Designing a minibinder against a bacterial DUF4143 protein

The target is a bacterial protein containing DUF4143, a domain of unknown function, and the sequence used here may cover just one domain of it. The binder is a minibinder of 88 residues. Every structure and outcome described here is a computational prediction, and none comes from an assay.

Target sequence: MVHTLLRLDDLDDLLGHPVCGASWEGFVIETLLRAAPERSQPSFYRTATGAEVDLVLELPGNRLWAIEIKRGLAPKVEPGLRTALADLNPDRAFLVYAGQERYPKGDGIEAIGVGELAQELTALDD

Starting binder sequence: SGAIDSILMRFRGDTLTITLRDENGNTVEFEYRIENGRAVLERDRVYGDDDYDFDSDFVRRLNRFLRNFRGSTLALIIALYRFLKAFV

The predicted pose of the binder on its target:
């Protein structure tokens, strides 16, 4: 499994390793895609004017979730995310971060931990 | 041939669609299938100027990346996420 092969086992490998520096986002994407309903369709979207969202999920039932991935415990909503949300008009918008607290960020955006968001995705199965 | 204005990468099963639009509204769509651990280009379409050539540094780097990629669809999704983040 790719995730297992990319897992770094000790602190010596964590210092300055390129995989470690990018592993948070990869971990989040893998976790969420494994939790999402089987027919979910991920996409990535960017514009030259700075609109971006890390992960867009087209879910069964014509539902669209936009997911921005942040490191750290105090995530902020960037202007590029707001622009992308105006372009995409998703049903749900999340700011996934390293903490466990779920709280509103305004404009229909929710800060949420990876585990809780994965539970939300798993709960979409019927 | 204008600068790239937007990039959309969509994954549907083992199909990857990459849509590029330039600042002039010309659009190219590449469709790949993930087969035997590789991304194999199945077709491309150009919308706009019939003579339009989407020859950009992004397209050249993307083609090199996909030609060299080996792995599952999930691995490709994560690798393309990293590719897109590093490019911009």
């Amino acid at each position: 499994m790719v995730h297992t092969l990319l897992r770094l086992d000790d602190l010596d490998d964590l210092l300055g390793h390129p995989v470690c520096g990018a592993s948070w986002e990869g971990f989040v994407i893998e976790t969420l895609l494994r939790a999402a309903p089987e027919r979910s369709q991920p996409s990535f979207y960017r514009t030259a004017t700075g609109a971006e969202v890390d992960l867009v999920l087209e879910l069964p039932g014509n539902r669209l979730w936009a997911i921005e991935i942040k490191r750290g415990l105090a995530p902020k909503v960037e202007p590029g995310l707001r622009t992308a949300l105006a372009d995409l008009n998703p049903d749900r918008a999340f700011l996934v971060y390293a903490g466990q607290e779920r709280y509103p960020k305004g404009d229909g955006i929710e800060a949420i931990g990876v585990g809780e968001l994965a539970q939300e995705l798993t709960a979409l199965d019927d | 041939s204008g600068a790239i204005d937007s990039i959309l990468m969509r994954f549907r099963g083992d199909t990857l669609t990459i849509t590029l639009r330039d600042e002039n509204g010309n659009t190219v769509e590449f469709e790949y299938r993930i087969e035997n651990g590789r991304a194999v280009l199945e077709r491309d379409r150009v919308y706009g100027d019939d003579d339009y050539d989407f020859d950009s540094d992004f397209v050249r780097r993307l083609n090199r990346f996909l030609r060299n990629f080996r792995g599952s669809t999930l691995a490709l999704i994560i690798a393309l996420y990293r590719f897109l983040k590093a490019f911009v």

The site has two adjoining parts. One is an exposed strand of the target, running from Q41 to T47 and leading into a loop at A48. The other is a helical surface carrying E25, G26, I29, E30, L33 and R34. The target's F44 lies where the two parts meet, with its acidic D54 and E58 nearby.

In the starting model, the binder's first strand lies alongside the target strand. Binder residues D5, I7, M9 and F11 form backbone hydrogen bonds with target residues A48, R46, F44 and P42, respectively. The binder's second helix covers the other part of the site through L74, I77, I78 and Y81, and its L84 and K85 lie near the target's R46.

Each mutant is made from the running best, initially the starting design, and is compared with it. Substitutions always refer to the binder.

1. D5->E + T73->R + Y81->H is predicted to bind more tightly. Position 5, in the binder's first strand, keeps its backbone hydrogen bond with the target's A48. In the second helix, T73 had no consistent contact, and the longer arginine just reaches the target's P42. H81 sits against the same target residues as the tyrosine did, E25, I29, F44 and D54, and still hydrogen bonds to D54. A smaller polar ring may suit this partly greasy, partly acidic spot. The backbone of binder K85 also gains a hydrogen bond to target R46. No single substitution can take the credit, and all three are carried into the new running best.

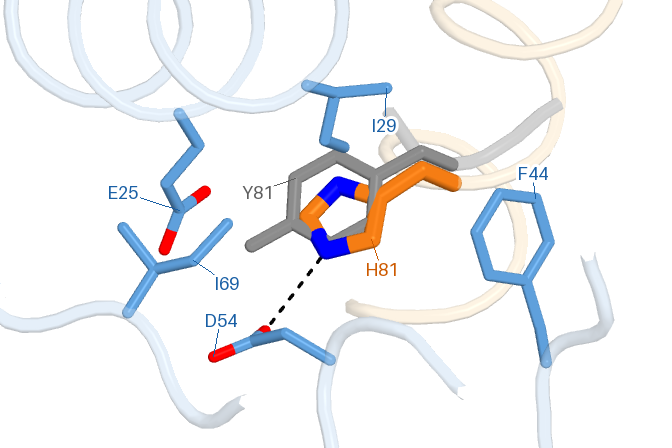
Y81->H beside target residues E25, I29, F44 and D54, with the old side chain in gray, the new one in orange and the target's residues in blue. Throughout, dashed lines are the polar contacts of just the one model drawn; some don't hold up in repeat predictions, and the text doesn't count them.

2. R10->Q leaves predicted affinity about the same. In the binder's first strand, R10 rests against the target's S43 and forms a salt bridge with its E58. Neutral glutamine keeps the S43 contact but gives up the salt bridge, and binder L84 loses contact with target F44. The charge pair seems to contribute little, perhaps because water competes well for both partners. The running best keeps R10.

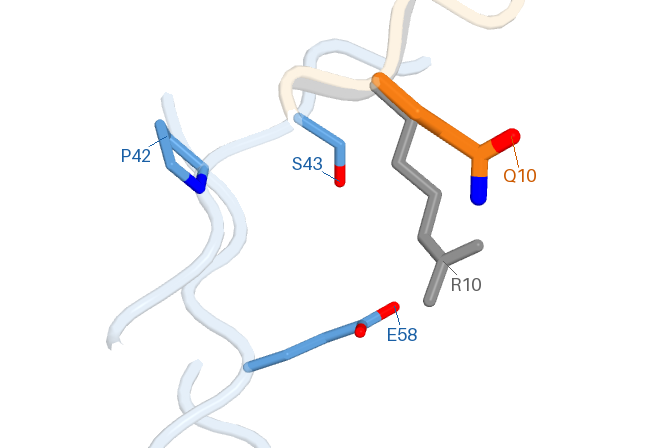
R10->Q with target residues P42, S43 and E58.

3. V88->P is predicted to be helpful. Valine, the binder's last residue, had no lasting contact with the target, whereas the backbone of P88 hydrogen bonds to the target's R46. Proline has no amide hydrogen to donate, so it presumably accepts this bond through an oxygen. Its ring restricts backbone rotation, which may hold the end of the chain facing the arginine. This mutant becomes the running best.

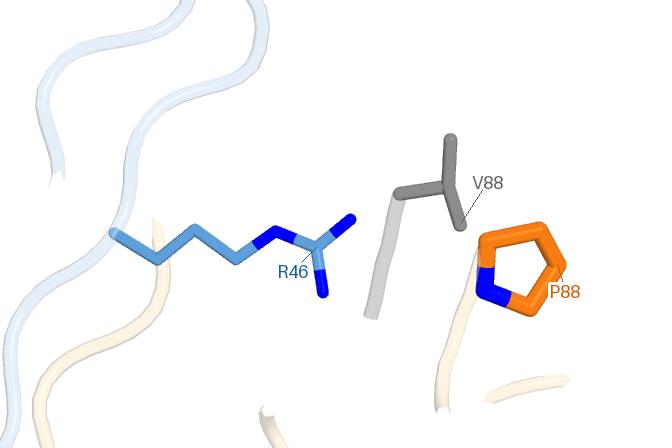
V88->P with the target's R46.

4. I7->L is predicted to bind more weakly. Both residues make the same backbone hydrogen bond from the binder's first strand to the target's R46, but binder M9 no longer lies against target F44. Isoleucine branches at its beta carbon and favors strands more than leucine does, so it may hold this stretch in a better shape for its neighbors. Even a swap between isomers can matter, and I7 stays.

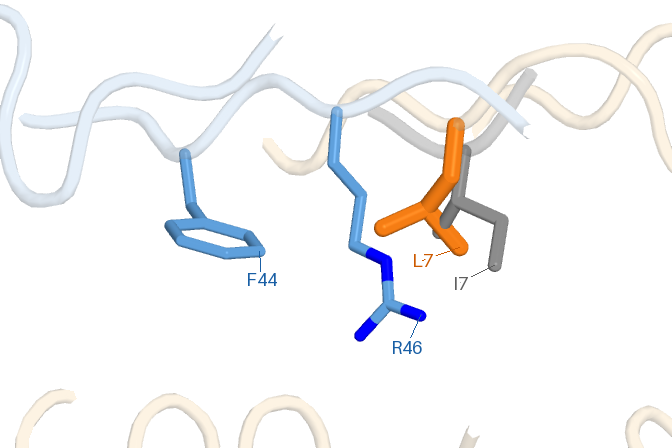
I7->L with target residues F44 and R46.

5. F87->L lowers predicted affinity. This position, in the binder's tail, hydrogen bonds through its backbone to the target's R46 with either side chain. The contact that disappears is elsewhere, a hydrogen bond between binder R12 and target Q41. The local contacts do not explain the result, though the aromatic ring might help seat the tail against the rest of the binder. F87 is retained.

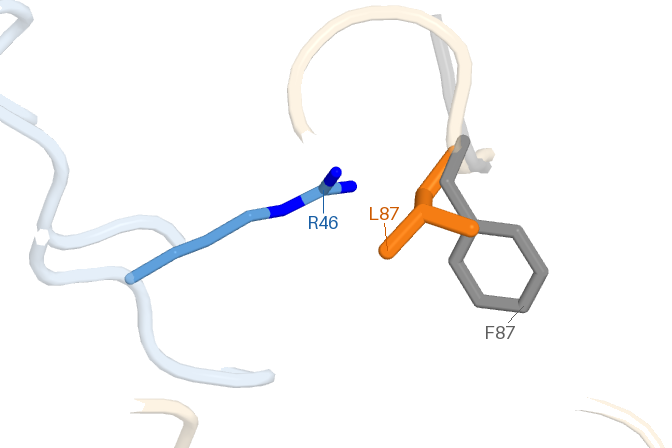
F87->L with the target's R46.

6. A75->L is predicted to be harmless. A75, in the binder's second helix, makes no regular contact with the target, and leucine extends only far enough to graze the target's H17 and C20. So marginal a touch probably buries too little surface to count. With no gain, the running best keeps alanine.

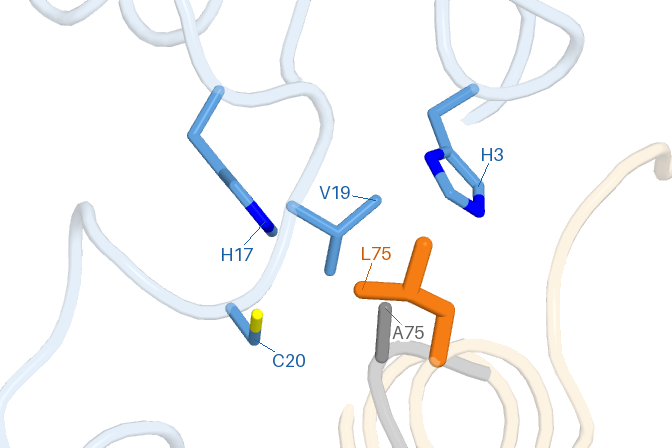
A75->L with target residues H3, H17, V19 and C20.

7. F69->A + R73->Y + R82->L is predicted to bind far more weakly. Beforehand, binder loop residue F69 had no persistent target contact, while R73 and R82 in the second helix only brushed the target's P42 and G21, respectively. The mutant cannot be placed reliably on the target, so there are no new contacts to interpret. Losing a large hydrophobic side chain could disturb the binder's fold, and losing two positive charges could reduce attraction to the acidic parts of the site. These possibilities cannot be separated, and none of the substitutions is kept.

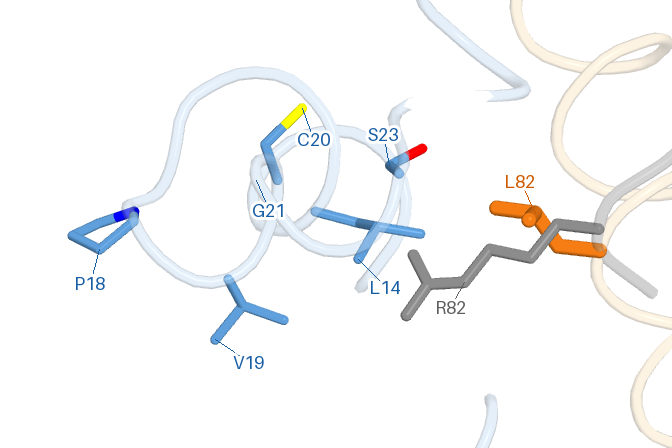
R82->L with target residues including P18, V19, C20 and G21.

8. L8->I makes no appreciable difference to predicted affinity. Leucine and isoleucine both lie against the target's Y45 from the binder's first strand, and either offers the ring a moderate hydrophobic surface. The exchange of isomers that mattered at neighboring position 7 is tolerated here, plausibly because successive side chains in a strand face opposite ways and meet different surroundings. The running best continues with L8.

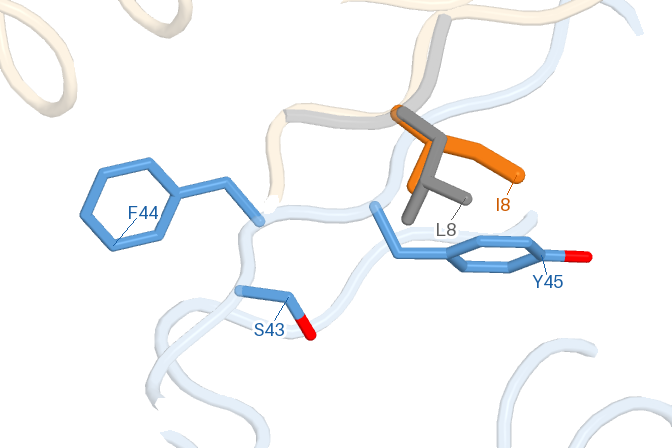
L8->I with target residues S43, F44 and Y45.

9. L74->R + L84->Y + P88->V gives much lower predicted affinity. In the binder's second helix, L74 nestles against the target's E30, L33 and R34. Arginine loses the hydrophobic contact with L33 and brings its positive charge near R34, a likely source of repulsion. Y84 still touches target F44 and R46 and adds Y45, trading leucine's backbone hydrogen bond to R46 for a bond to the Y45 backbone. Restoring V88 removes the bond that proline made with R46, while binder H81 gains one to the backbone of target D54. The reversal at 88 undoes a predicted gain, but the shares of the other two substitutions are unknown. The running best is unchanged.

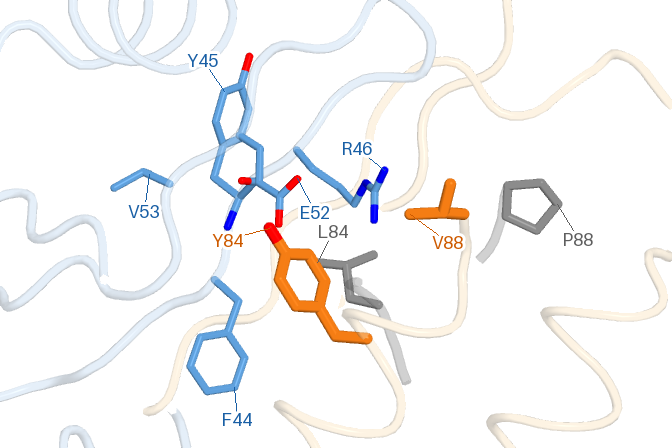
L84->Y + P88->V with target residues F44, Y45, R46, E52 and V53.

10. M9->F is predicted to be harmful. In the middle of the binder's first strand, both residues pair with the backbone of the target's F44 and touch its side chain, so the contacts alone do not account for the loss. One possibility is that flexible methionine adapts to the crowded space around F44 better than a rigid ring can. M9 remains in place.

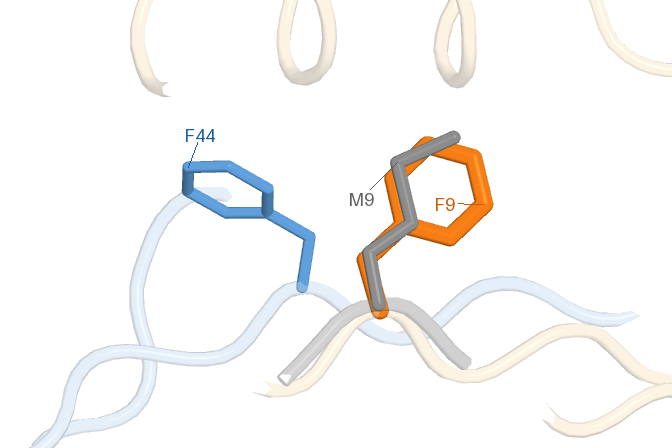
M9->F with the target's F44.

11. I4->Q + I7->F + L84->M is predicted to bind much more weakly. Position 4, just before the binder's first strand, skims the target's A48 as either residue. F7 keeps the backbone bond to target R46 and adds side-chain contact with it. M84, in the second helix, keeps its contact with target F44 and its backbone bond to R46 but no longer nestles against the arginine. Binder I78 also loses touch with target G26. As in mutant 4, removing the beta-branched residue at 7 may hurt, although the three effects cannot be untangled. All three substitutions are dropped.

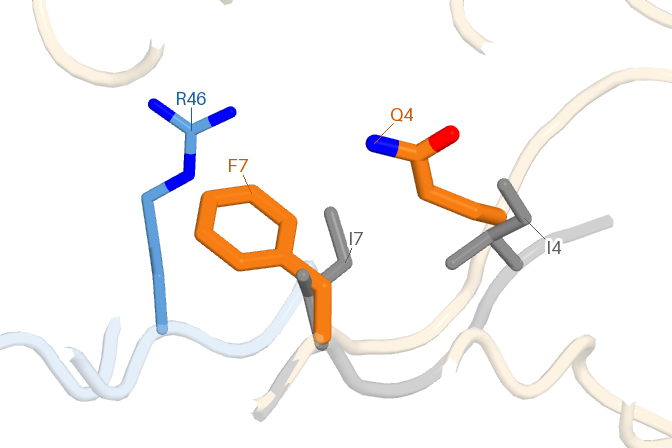
I7->F + I4->Q with the target's R46.

12. L8->Y + F69->M + A75->R sharply lowers predicted affinity. In the binder's first strand, Y8 spreads over the target's S43, F44 and Y45, where leucine met only Y45. Binder positions 69 and 75 have no sustained target contact before or after, so the interface offers no clear explanation. The tyrosine may be too bulky, or the other substitutions may disturb the binder itself. F69 was also replaced in mutant 7, which suggests a structural role without establishing one. The running best stays as it is.

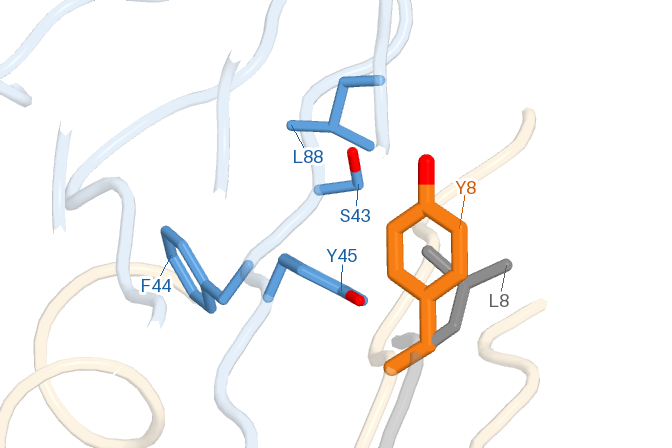
L8->Y with target residues S43, F44, Y45 and L88.

13. R70->S has essentially no effect on predicted affinity. This position lies in a binder loop before the second helix, and neither side chain engages the target. A small polar residue can apparently stand in for a long charged one here. R70 is kept.

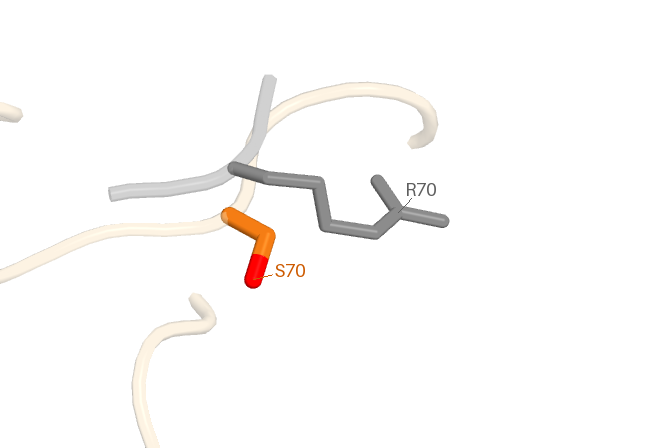
R70->S, with no target residue close enough to be drawn.

14. K85->L is predicted to bind about as tightly as the running best. At the end of the binder's second helix, K85 forms a salt bridge with the target's D54, which leucine replaces with a faint contact to R46. Binder F87 picks up contact with target T47 and loses its backbone bond to R46. These changes may offset one another, or this salt bridge, like that of R10, may be worth little. The substitution is not carried forward.

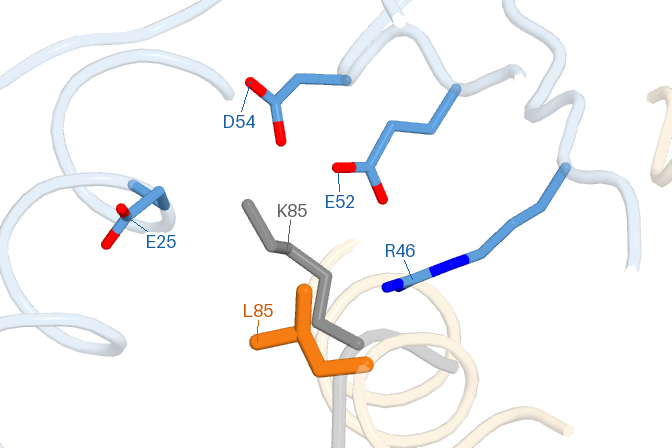
K85->L with target residues E25, R46, E52 and D54.

15. H81->R is predicted to be very harmful. Arginine in the binder's second helix meets the same target residues as histidine, E25, I29, F44 and D54, and turns the hydrogen bond with D54 into a salt bridge. Meanwhile, binder I78 loses contact with target G26. Tyrosine and histidine both present a flat ring here, and a long charged chain may fit less well against I29 and F44, displacing the helix. Burying its charge could also cost more than the salt bridge returns. H81 stays.

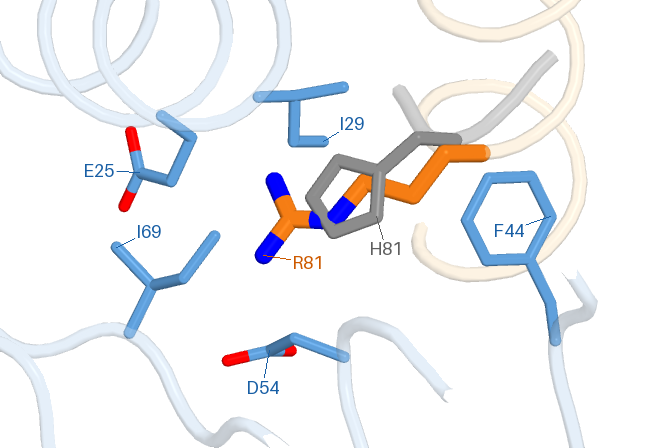
H81->R with target residues E25, I29, F44 and D54.

16. L8->F + H81->R + P88->V has far lower predicted affinity. In the running best, L8 lies against the target's Y45, H81 occupies the spot beside F44 and D54, and P88 hydrogen bonds to R46. The prediction finds no dependable binding arrangement for the mutant, so its contacts cannot be compared. Arginine at 81 and valine at 88 each fared worse than their alternatives in single comparisons, which may be enough to explain the result. The effect of F8 remains unknown, and the mutant is set aside.

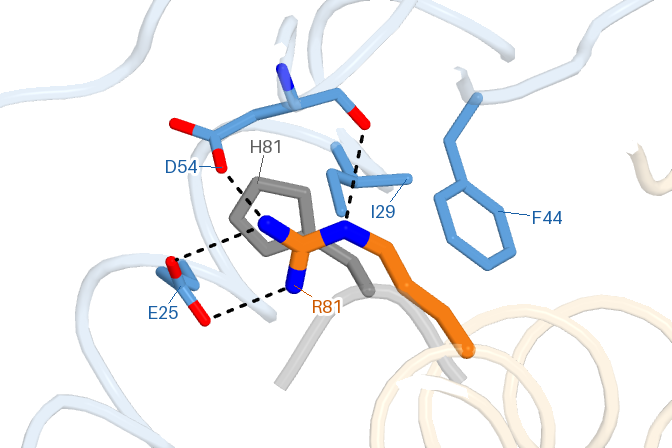
H81->R with target residues E25, I29, F44 and D54.

The best design overall is mutant 3, which carries D5->E + T73->R + Y81->H + V88->P. It is predicted to bind far more tightly than the starting design, and its interface is modelled with confidence.

Final binder sequence: SGAIESILMRFRGDTLTITLRDENGNTVEFEYRIENGRAVLERDRVYGDDDYDFDSDFVRRLNRFLRNFRGSRLALIIALHRFLKAFP

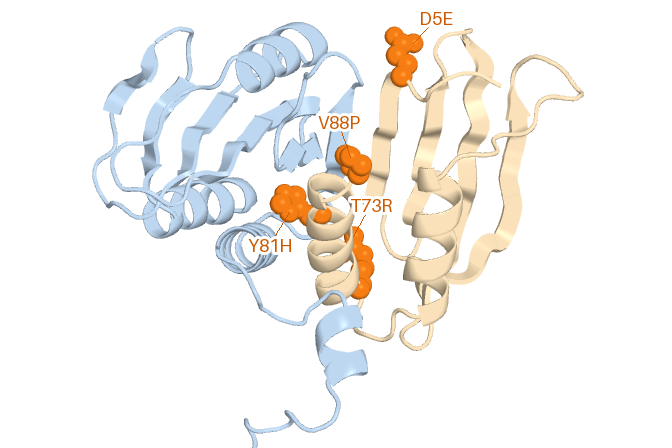
The whole final complex, with the target in pale blue, the binder in pale orange and the side chains that differ from the start as orange spheres.

For this target, the predictions favor a binder strand whose positions 5, 7, 9 and 11 pair with the target backbone at A48, R46, F44 and P42. They prefer beta-branched isoleucine at 7 and flexible methionine at 9, and accept either leucine or isoleucine at 8 against the target's Y45. Binder F11 covers target P42 and F44, though it was never varied.

On the binder's helix, the favored design places hydrophobic L74, I77 and I78 against the target surface around I29, E30 and L33, and L84 against F44 and R46. These side chains were not tested individually. Position 81 appears to suit a ring that can hydrogen bond to the target's D54, such as histidine. In the tail, the predictions favor F87 and P88, both offering their backbones to the target's R46. The salt bridges from binder R10 and K85 each appear dispensable.

The predictions argue most clearly against arginine at 81, and also against leucine at 7 or 87, phenylalanine at 9 and valine at 88. Arginine at 74, aromatic residues at 8 and replacements for F69 deserve caution, although they were seen only alongside other substitutions. Overall, the models favor preserving the close fit around the target's F44 and R46 over adding bulk or charge pairs.